User: What surface does this antibody Fv cover on TonB, the energy transducer from Prevotellaceae?
Target: MRTITTTSSQGKSLDEVEVISKDAIAPKFMGNQDFGAFLMWIGNHLEYPSGHENEDARVVVAFTISNEGTITDIQILQEPSNPQFGQQVVKLLKQCPRWAPGRLASGKPTDIRYTLPIRFSKTRK
Starting Fv: VH: EVQLVESGGGLVQPGGSLRLSCAASGYTVTLYNMHWVRQAPGKGLEWVGYNYAVFGIINYNEKFKGRFTISSDKSKNTAYLQMNSLRAEDTAVYYCSRKKGLEGLVYWGQGTLVTVSS VL: DIQMTQSPSSLSASVGDRVTITCRASQAYSNHVAWYQQKPGKAPKLLIYSASTLHTGVPSRFSGSGSGTDFTLTISSLQPEDFATYYCQENSNFPLTFGQGTKVEIK

Model: It covers the helix bearing Trp41, Asn44 and His45, the following loop through Glu53, and patches around Met30 and Gln95. Numbering is sequential along each chain, and residues without a chain label are the target's. All structures and binding effects here are computed and would need experimental confirmation.

User: What about heavy-chain Gly56→Arg with light-chain Tyr29→Leu and Phe94→Ile?

Model: The glycine grazes Arg124, the tyrosine lies against Met30, Gly31, Arg98 and Trp99, and the phenylalanine against Asn44 and His45. This mutant scores far below the baseline, our running best, with no reliable pose to explain why.

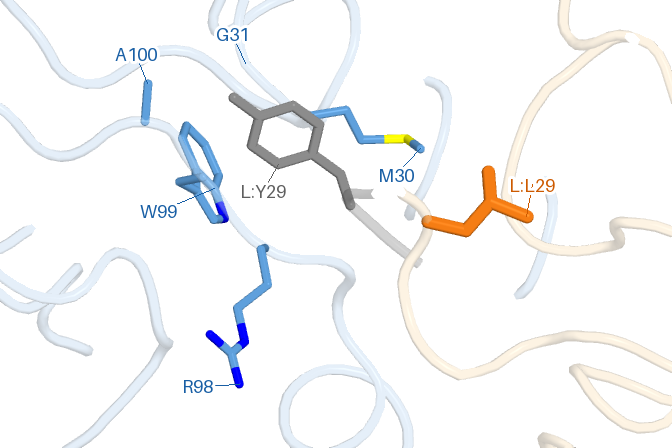
Light-chain Tyr29→Leu overlaid on the baseline pose near Met30 and Arg98, with old side chain gray, new orange and target residues blue. These views use one predicted model apiece and draw its polar contacts as dashes; the description keeps to bonds found in a majority of the models.

User: Heavy-chain Phe55→Tyr and Ile57→Leu, plus light-chain His32→Asn?

Model: The phenylalanine brushes Leu46, the isoleucine touches Gly43, and the histidine hydrogen-bonds to Gln95's backbone. Despite their conservative chemistry, these swaps are expected to make a much weaker binder. Its placement is uncertain.

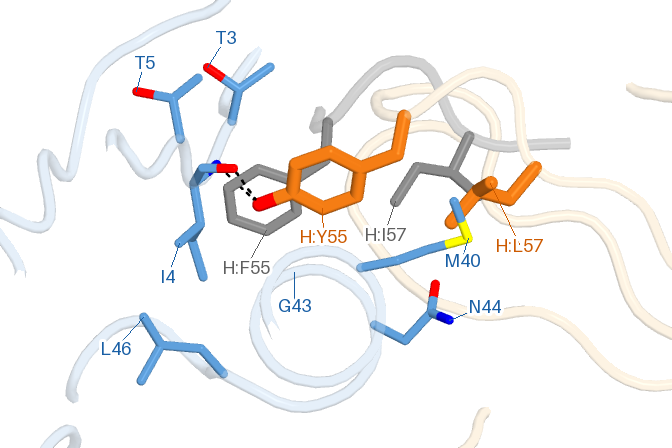
Heavy-chain Phe55→Tyr and Ile57→Leu near Gly43, Asn44 and Leu46.

User: Heavy-chain Gly56→Val with light-chain Asn93→Gln?

Model: The glycine hardly reaches the target, while the asparagine touches Met30 and hydrogen-bonds to Gln33. The mutant scores below the baseline. Valine finds no stable partner, and the longer glutamine keeps both neighbors but loses the bond. The pose shifts, rearranging contacts with Asn44 and breaking heavy-chain Lys99's bond to His45, which may contribute.

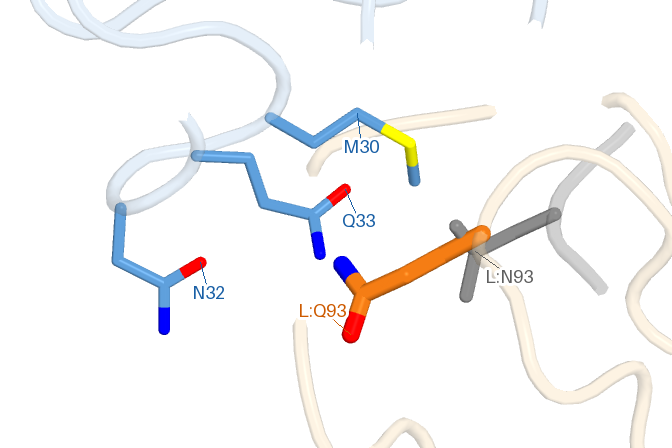
Light-chain Asn93→Gln beside Met30 and Gln33.

User: Heavy-chain Leu31→Val and light-chain Tyr29→Ile?

Model: The leucine rests on Glu53, the tyrosine on the Met30 patch. A much weaker binder is expected. No dependable pose emerges, though smaller side chains might cover both spots less well.

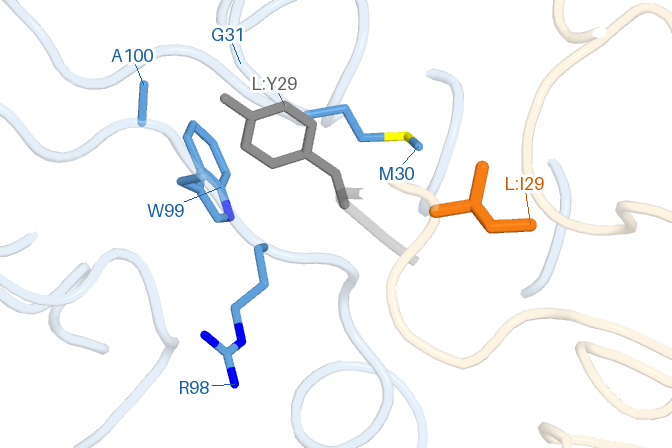
Light-chain Tyr29→Ile overlaid on the baseline pose near Met30 and Arg98.

User: Heavy-chain Leu31→Arg and Gly101→Ser?

Model: The leucine only leans on Glu53, and the glycine's backbone bonds to Glu47. This pair scores above the baseline and replaces it. Arginine hydrogen-bonds to Asn54 and Glu53's backbone; serine keeps the Glu47 bond and adds one to His45's backbone. Heavy-chain Tyr32 also gains a bond to Glu53. Satisfying more of this polar surface probably helps, though neither swap is tested alone.

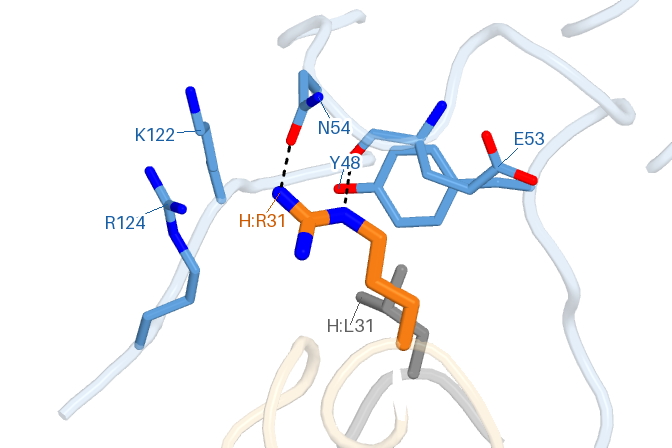
Heavy-chain Leu31→Arg near Glu53 and Asn54.

User: Heavy-chain Arg31→Tyr and Tyr32→Arg, with light-chain His32→Asn?

Model: The heavy-chain pair both bond to Glu53, and the histidine bonds to and rests on Gln95. The result scores below the baseline. The new arginine forms a salt bridge with Glu53, and the tyrosine bonds to Asn54. However, asparagine keeps only the bond at Gln95, and heavy-chain Asn33 loses its bond to Asn44's backbone. Those losses may outweigh the gains.

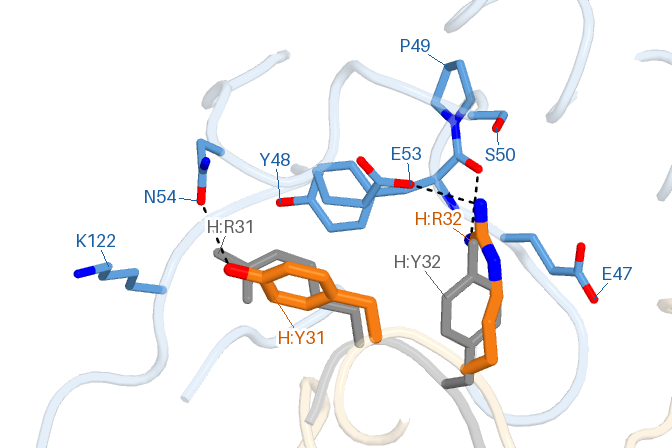
Heavy-chain Arg31→Tyr and Tyr32→Arg near Glu47, Tyr48 and Glu53.

User: Heavy-chain Gly56→Ala, Ser101→Glu and Leu102→Phe?

Model: The glycine has no steady partner, the serine bonds to His45 and Glu47, and the leucine nestles among Trp41, His45, Leu92 and Gln95. The mutant scores far below the baseline and cannot be placed confidently. Glutamate might repel Glu47, and phenylalanine might crowd the leucine's niche.

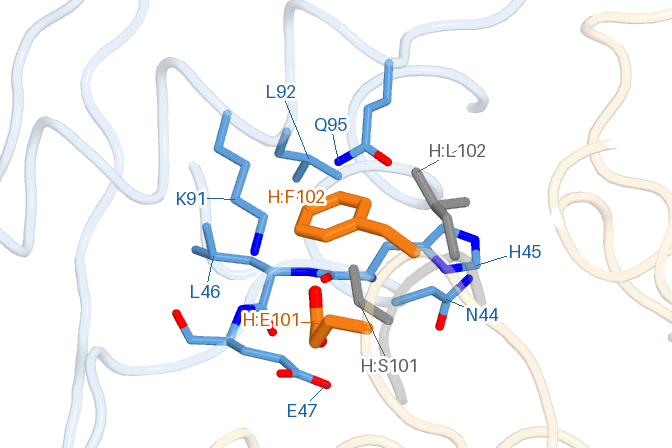
Heavy-chain Ser101→Glu and Leu102→Phe overlaid on the baseline pose near His45, Glu47 and Gln95.

User: Heavy-chain Tyr50→Phe and Phe55→Leu, with light-chain Tyr29→Arg?

Model: Heavy-chain Tyr50 bonds to Asn44, the phenylalanine now contacts Leu46, Tyr48 and Phe120, and light-chain Tyr29 covers Met30. Expect a much weaker binder, with an unresolved pose. Removing the hydroxyl that bonds to Asn44 is one possible cost.

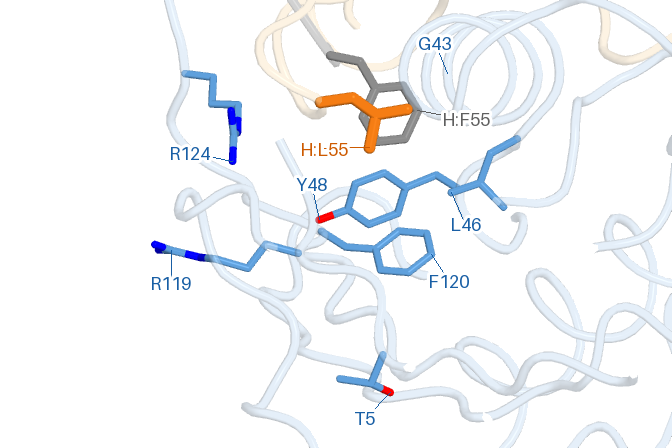
Heavy-chain Phe55→Leu near Leu46, Tyr48 and Phe120.

User: Heavy-chain Ile57→Ser with light-chain Ser92→Trp and Phe94→Thr?

Model: All three face the helix: isoleucine at Gly43, serine's backbone at Trp41 and His45, phenylalanine at Asn44 and His45. Together the swaps score far below the baseline. No trustworthy pose results, but tryptophan may be too bulky so near the helix.

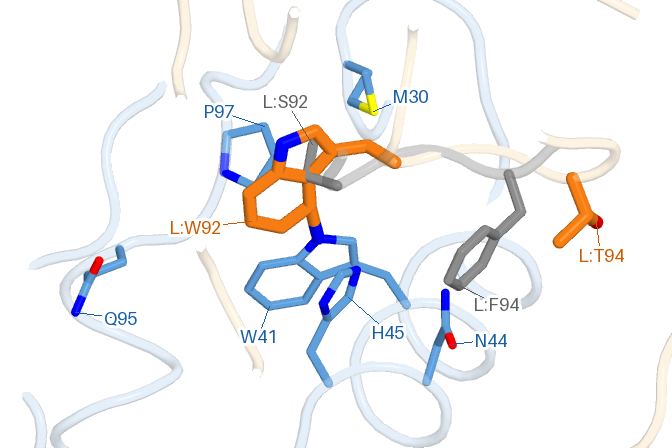
Light-chain Ser92→Trp and Phe94→Thr near Trp41, Asn44 and His45.

User: Heavy-chain Gly56→Ala with light-chain Ser30→Lys and Phe94→Tyr?

Model: The glycine lacks lasting contacts, the serine touches Pro97, and the phenylalanine meets the helix. This is expected to be a much weaker binder. With the pose in doubt, the cause stays open.

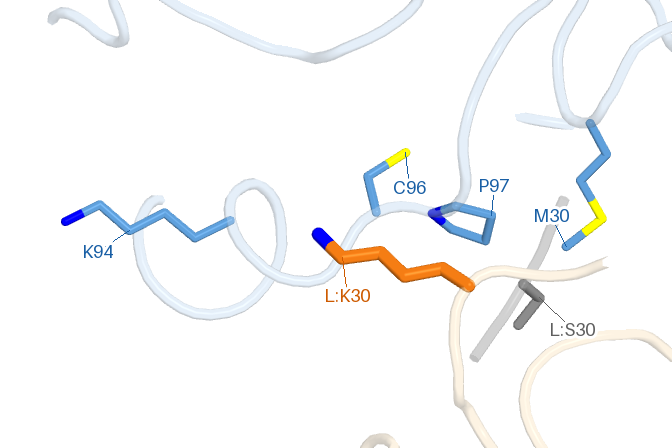
Light-chain Ser30→Lys near Lys94 and Pro97.

User: Heavy-chain Arg31→Ser and Phe55→Val, with light-chain Tyr29→Trp?

Model: The arginine bonds to Glu53 and Asn54, the phenylalanine covers Leu46, Tyr48 and Phe120, and the tyrosine covers Met30, Gly31 and Arg98. The combination scores below the baseline. Tryptophan adds Trp99, Ala100 and a bond to Met30's backbone, but serine loses both of arginine's bonds and valine merely skims Gly43. The heavy-chain losses probably dominate.

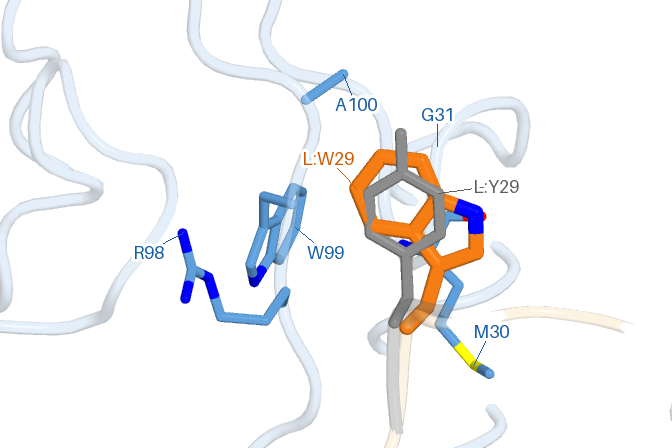
Light-chain Tyr29→Trp among Met30, Arg98, Trp99 and Ala100.

User: Heavy-chain Tyr50→Glu and Lys99→Gly, with light-chain Tyr29→Glu?

Model: The heavy-chain residues bond to Asn44 and His45 respectively, and the light-chain tyrosine lies over Met30. A far weaker binder is expected, without a credible pose. Glycine cannot supply lysine's side-chain bond, which may matter.

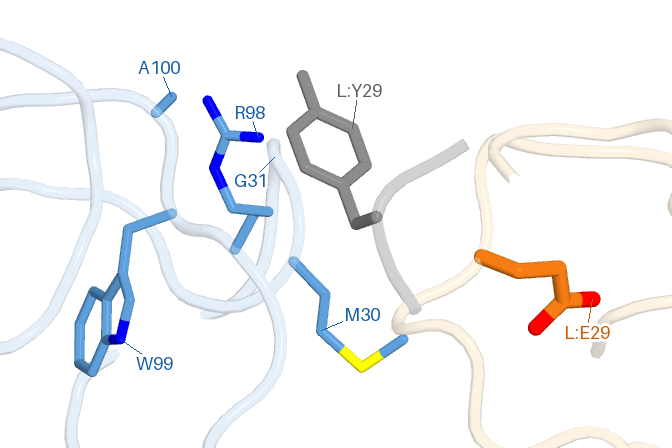
Light-chain Tyr29→Glu overlaid on the baseline pose near Met30 and Arg98.

User: Heavy-chain Tyr32→Asp and Asn33→Asp, with light-chain Gln27→Glu?

Model: The tyrosine bonds to Glu53, the asparagine to Asn44's backbone, and the glutamine grazes Met30. This mutant scores far below the baseline. It adopts a different pose where none of the new acids holds a contact, plausibly because Glu47 and Glu53 repel the aspartates.

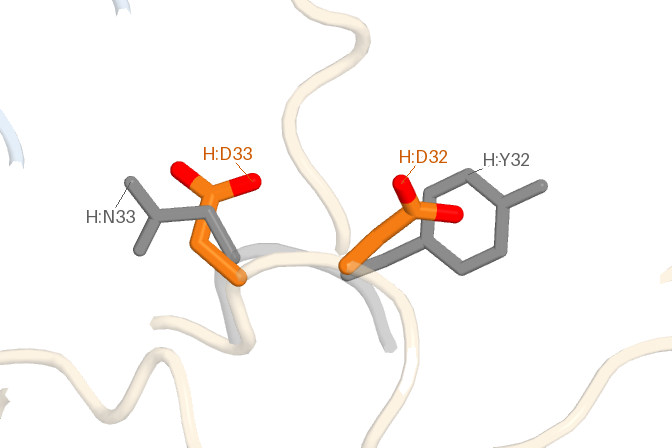
Heavy-chain Tyr32→Asp and Asn33→Asp, with the old binder overlaid on the new pose and no target residue close enough to draw.

User: Heavy-chain Val54→Trp, Phe55→His and Leu102→Ser?

Model: Valine and phenylalanine share Tyr48, while leucine sits against Trp41 and Leu92. The mutant is expected to be a much weaker binder. Its pose is unreliable, but polar replacements could weaken two hydrophobic contacts.

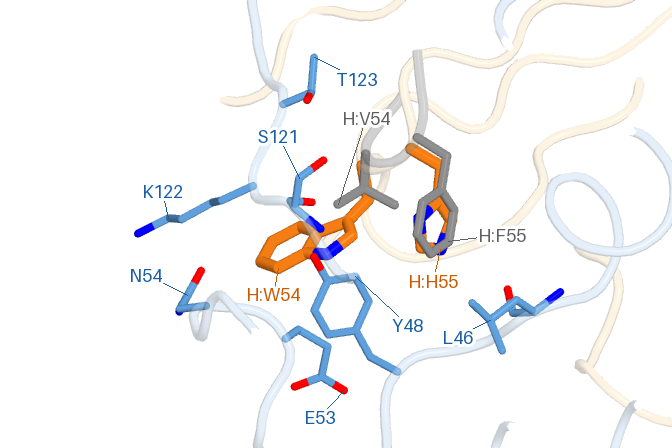
Heavy-chain Val54→Trp and Phe55→His overlaid on the baseline pose near Leu46 and Tyr48.

User: Heavy-chain Arg31→Tyr, Tyr32→Arg and Tyr50→Gln?

Model: The first two bond to Glu53, the third to Asn44. This set scores above the baseline and is carried forward. The new tyrosine lies against Tyr48 and bonds to Glu53's backbone, arginine bridges both Glu47 and Glu53, and glutamine preserves the Asn44 bond. Charge pairing probably helps. Yet the same first two swaps scored below the baseline alongside light-chain His32→Asn, so the accompanying swap matters.

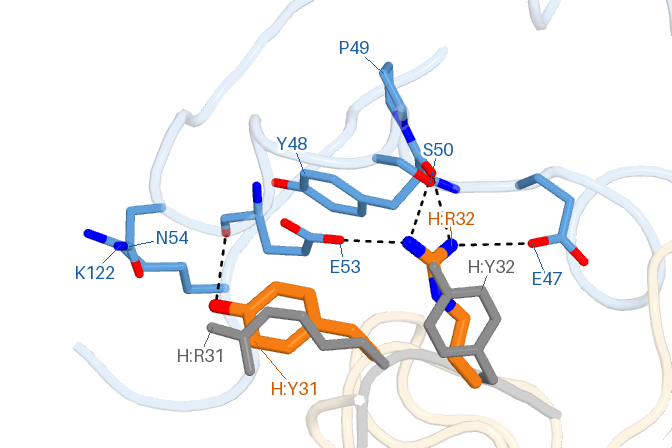
Heavy-chain Arg31→Tyr and Tyr32→Arg beside Glu47, Tyr48 and Glu53.

User: Heavy-chain Gln50→Asn and Ile57→Gln, with light-chain Phe94→Leu?

Model: All three contact Asn44; isoleucine also touches Gly43, and phenylalanine His45. A stronger binder is expected, and it becomes the baseline. The new asparagine and glutamine both hydrogen-bond to Asn44, while leucine keeps Asn44 but loses His45. Heavy-chain Thr30 and Tyr31 gain bonds to Thr123. Amides both donate and accept hydrogen bonds, so they probably suit Asn44, although the credit cannot be divided.

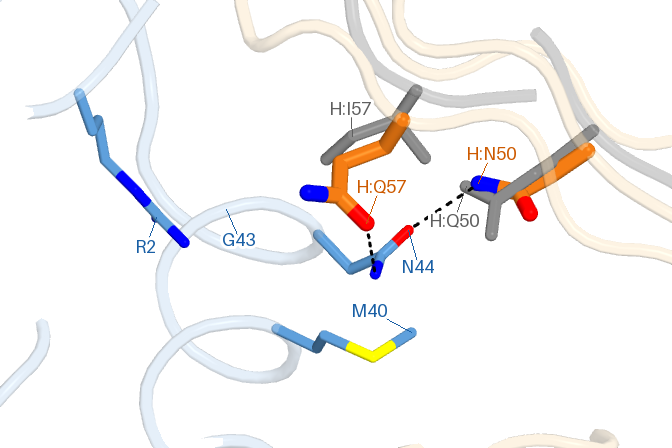
Heavy-chain Gln50→Asn and Ile57→Gln near Gly43 and Asn44.

User: Heavy-chain Tyr31→Arg and Phe55→Ile, with light-chain Ser30→Asn?

Model: The tyrosine spans Tyr48, Glu53, Lys122 and Thr123, the phenylalanine covers the Leu46 patch, and the serine touches Pro97. The mutant scores far below the baseline, with no convincing pose. Arginine featured in an earlier gain here, but removing both rings may now sacrifice too much contact.

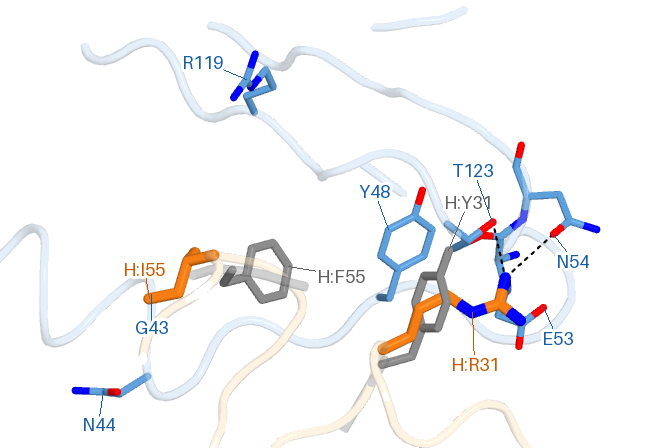
Heavy-chain Tyr31→Arg and Phe55→Ile near Tyr48, Glu53 and Thr123.

User: Which design is best, and what does this target want?

Model: The best carries heavy-chain Tyr31, Arg32, Asn50, Gln57 and Ser101 with light-chain Leu94. It scores far above the start, with a confidently predicted interface.
Final Fv: VH: EVQLVESGGGLVQPGGSLRLSCAASGYTVTYRNMHWVRQAPGKGLEWVGNNYAVFGQINYNEKFKGRFTISSDKSKNTAYLQMNSLRAEDTAVYYCSRKKSLEGLVYWGQGTLVTVSS VL: DIQMTQSPSSLSASVGDRVTITCRASQAYSNHVAWYQQKPGKAPKLLIYSASTLHTGVPSRFSGSGSGTDFTLTISSLQPEDFATYYCQENSNLPLTFGQGTKVEIK

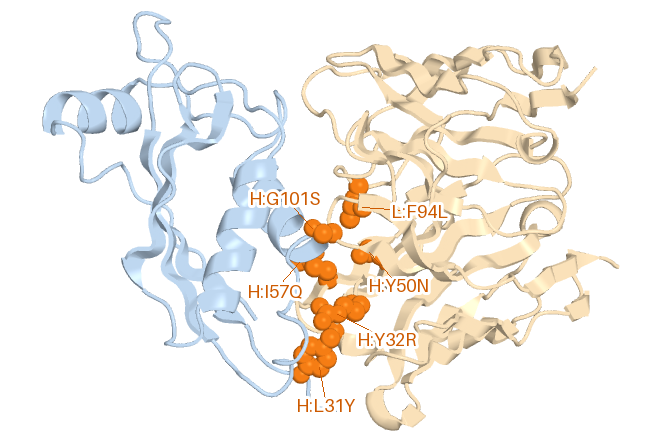
The final complex, with target pale blue, binder pale orange and side chains that differ from the start as orange spheres.

On the heavy chain, the predictions favor positive Arg32 at Glu47 and Glu53, amides at 33, 50 and 57 around Asn44, and hydrogen bonds from Lys99 and Ser101 to His45. They also favor aromatic Tyr31 and Phe55 against Tyr48, and hydrophobic Leu102 against Trp41. On the light chain, they favor keeping Tyr29 over Met30, His32 at Gln95, small Ser92 beside the helix and Asn93 at Gln33.

They disfavor acids facing the target's glutamates, and every mutant replacing heavy-chain Phe55 or Gly56, or light-chain Tyr29, scores below its baseline. Because swaps always come in groups, these single-position preferences remain inferences.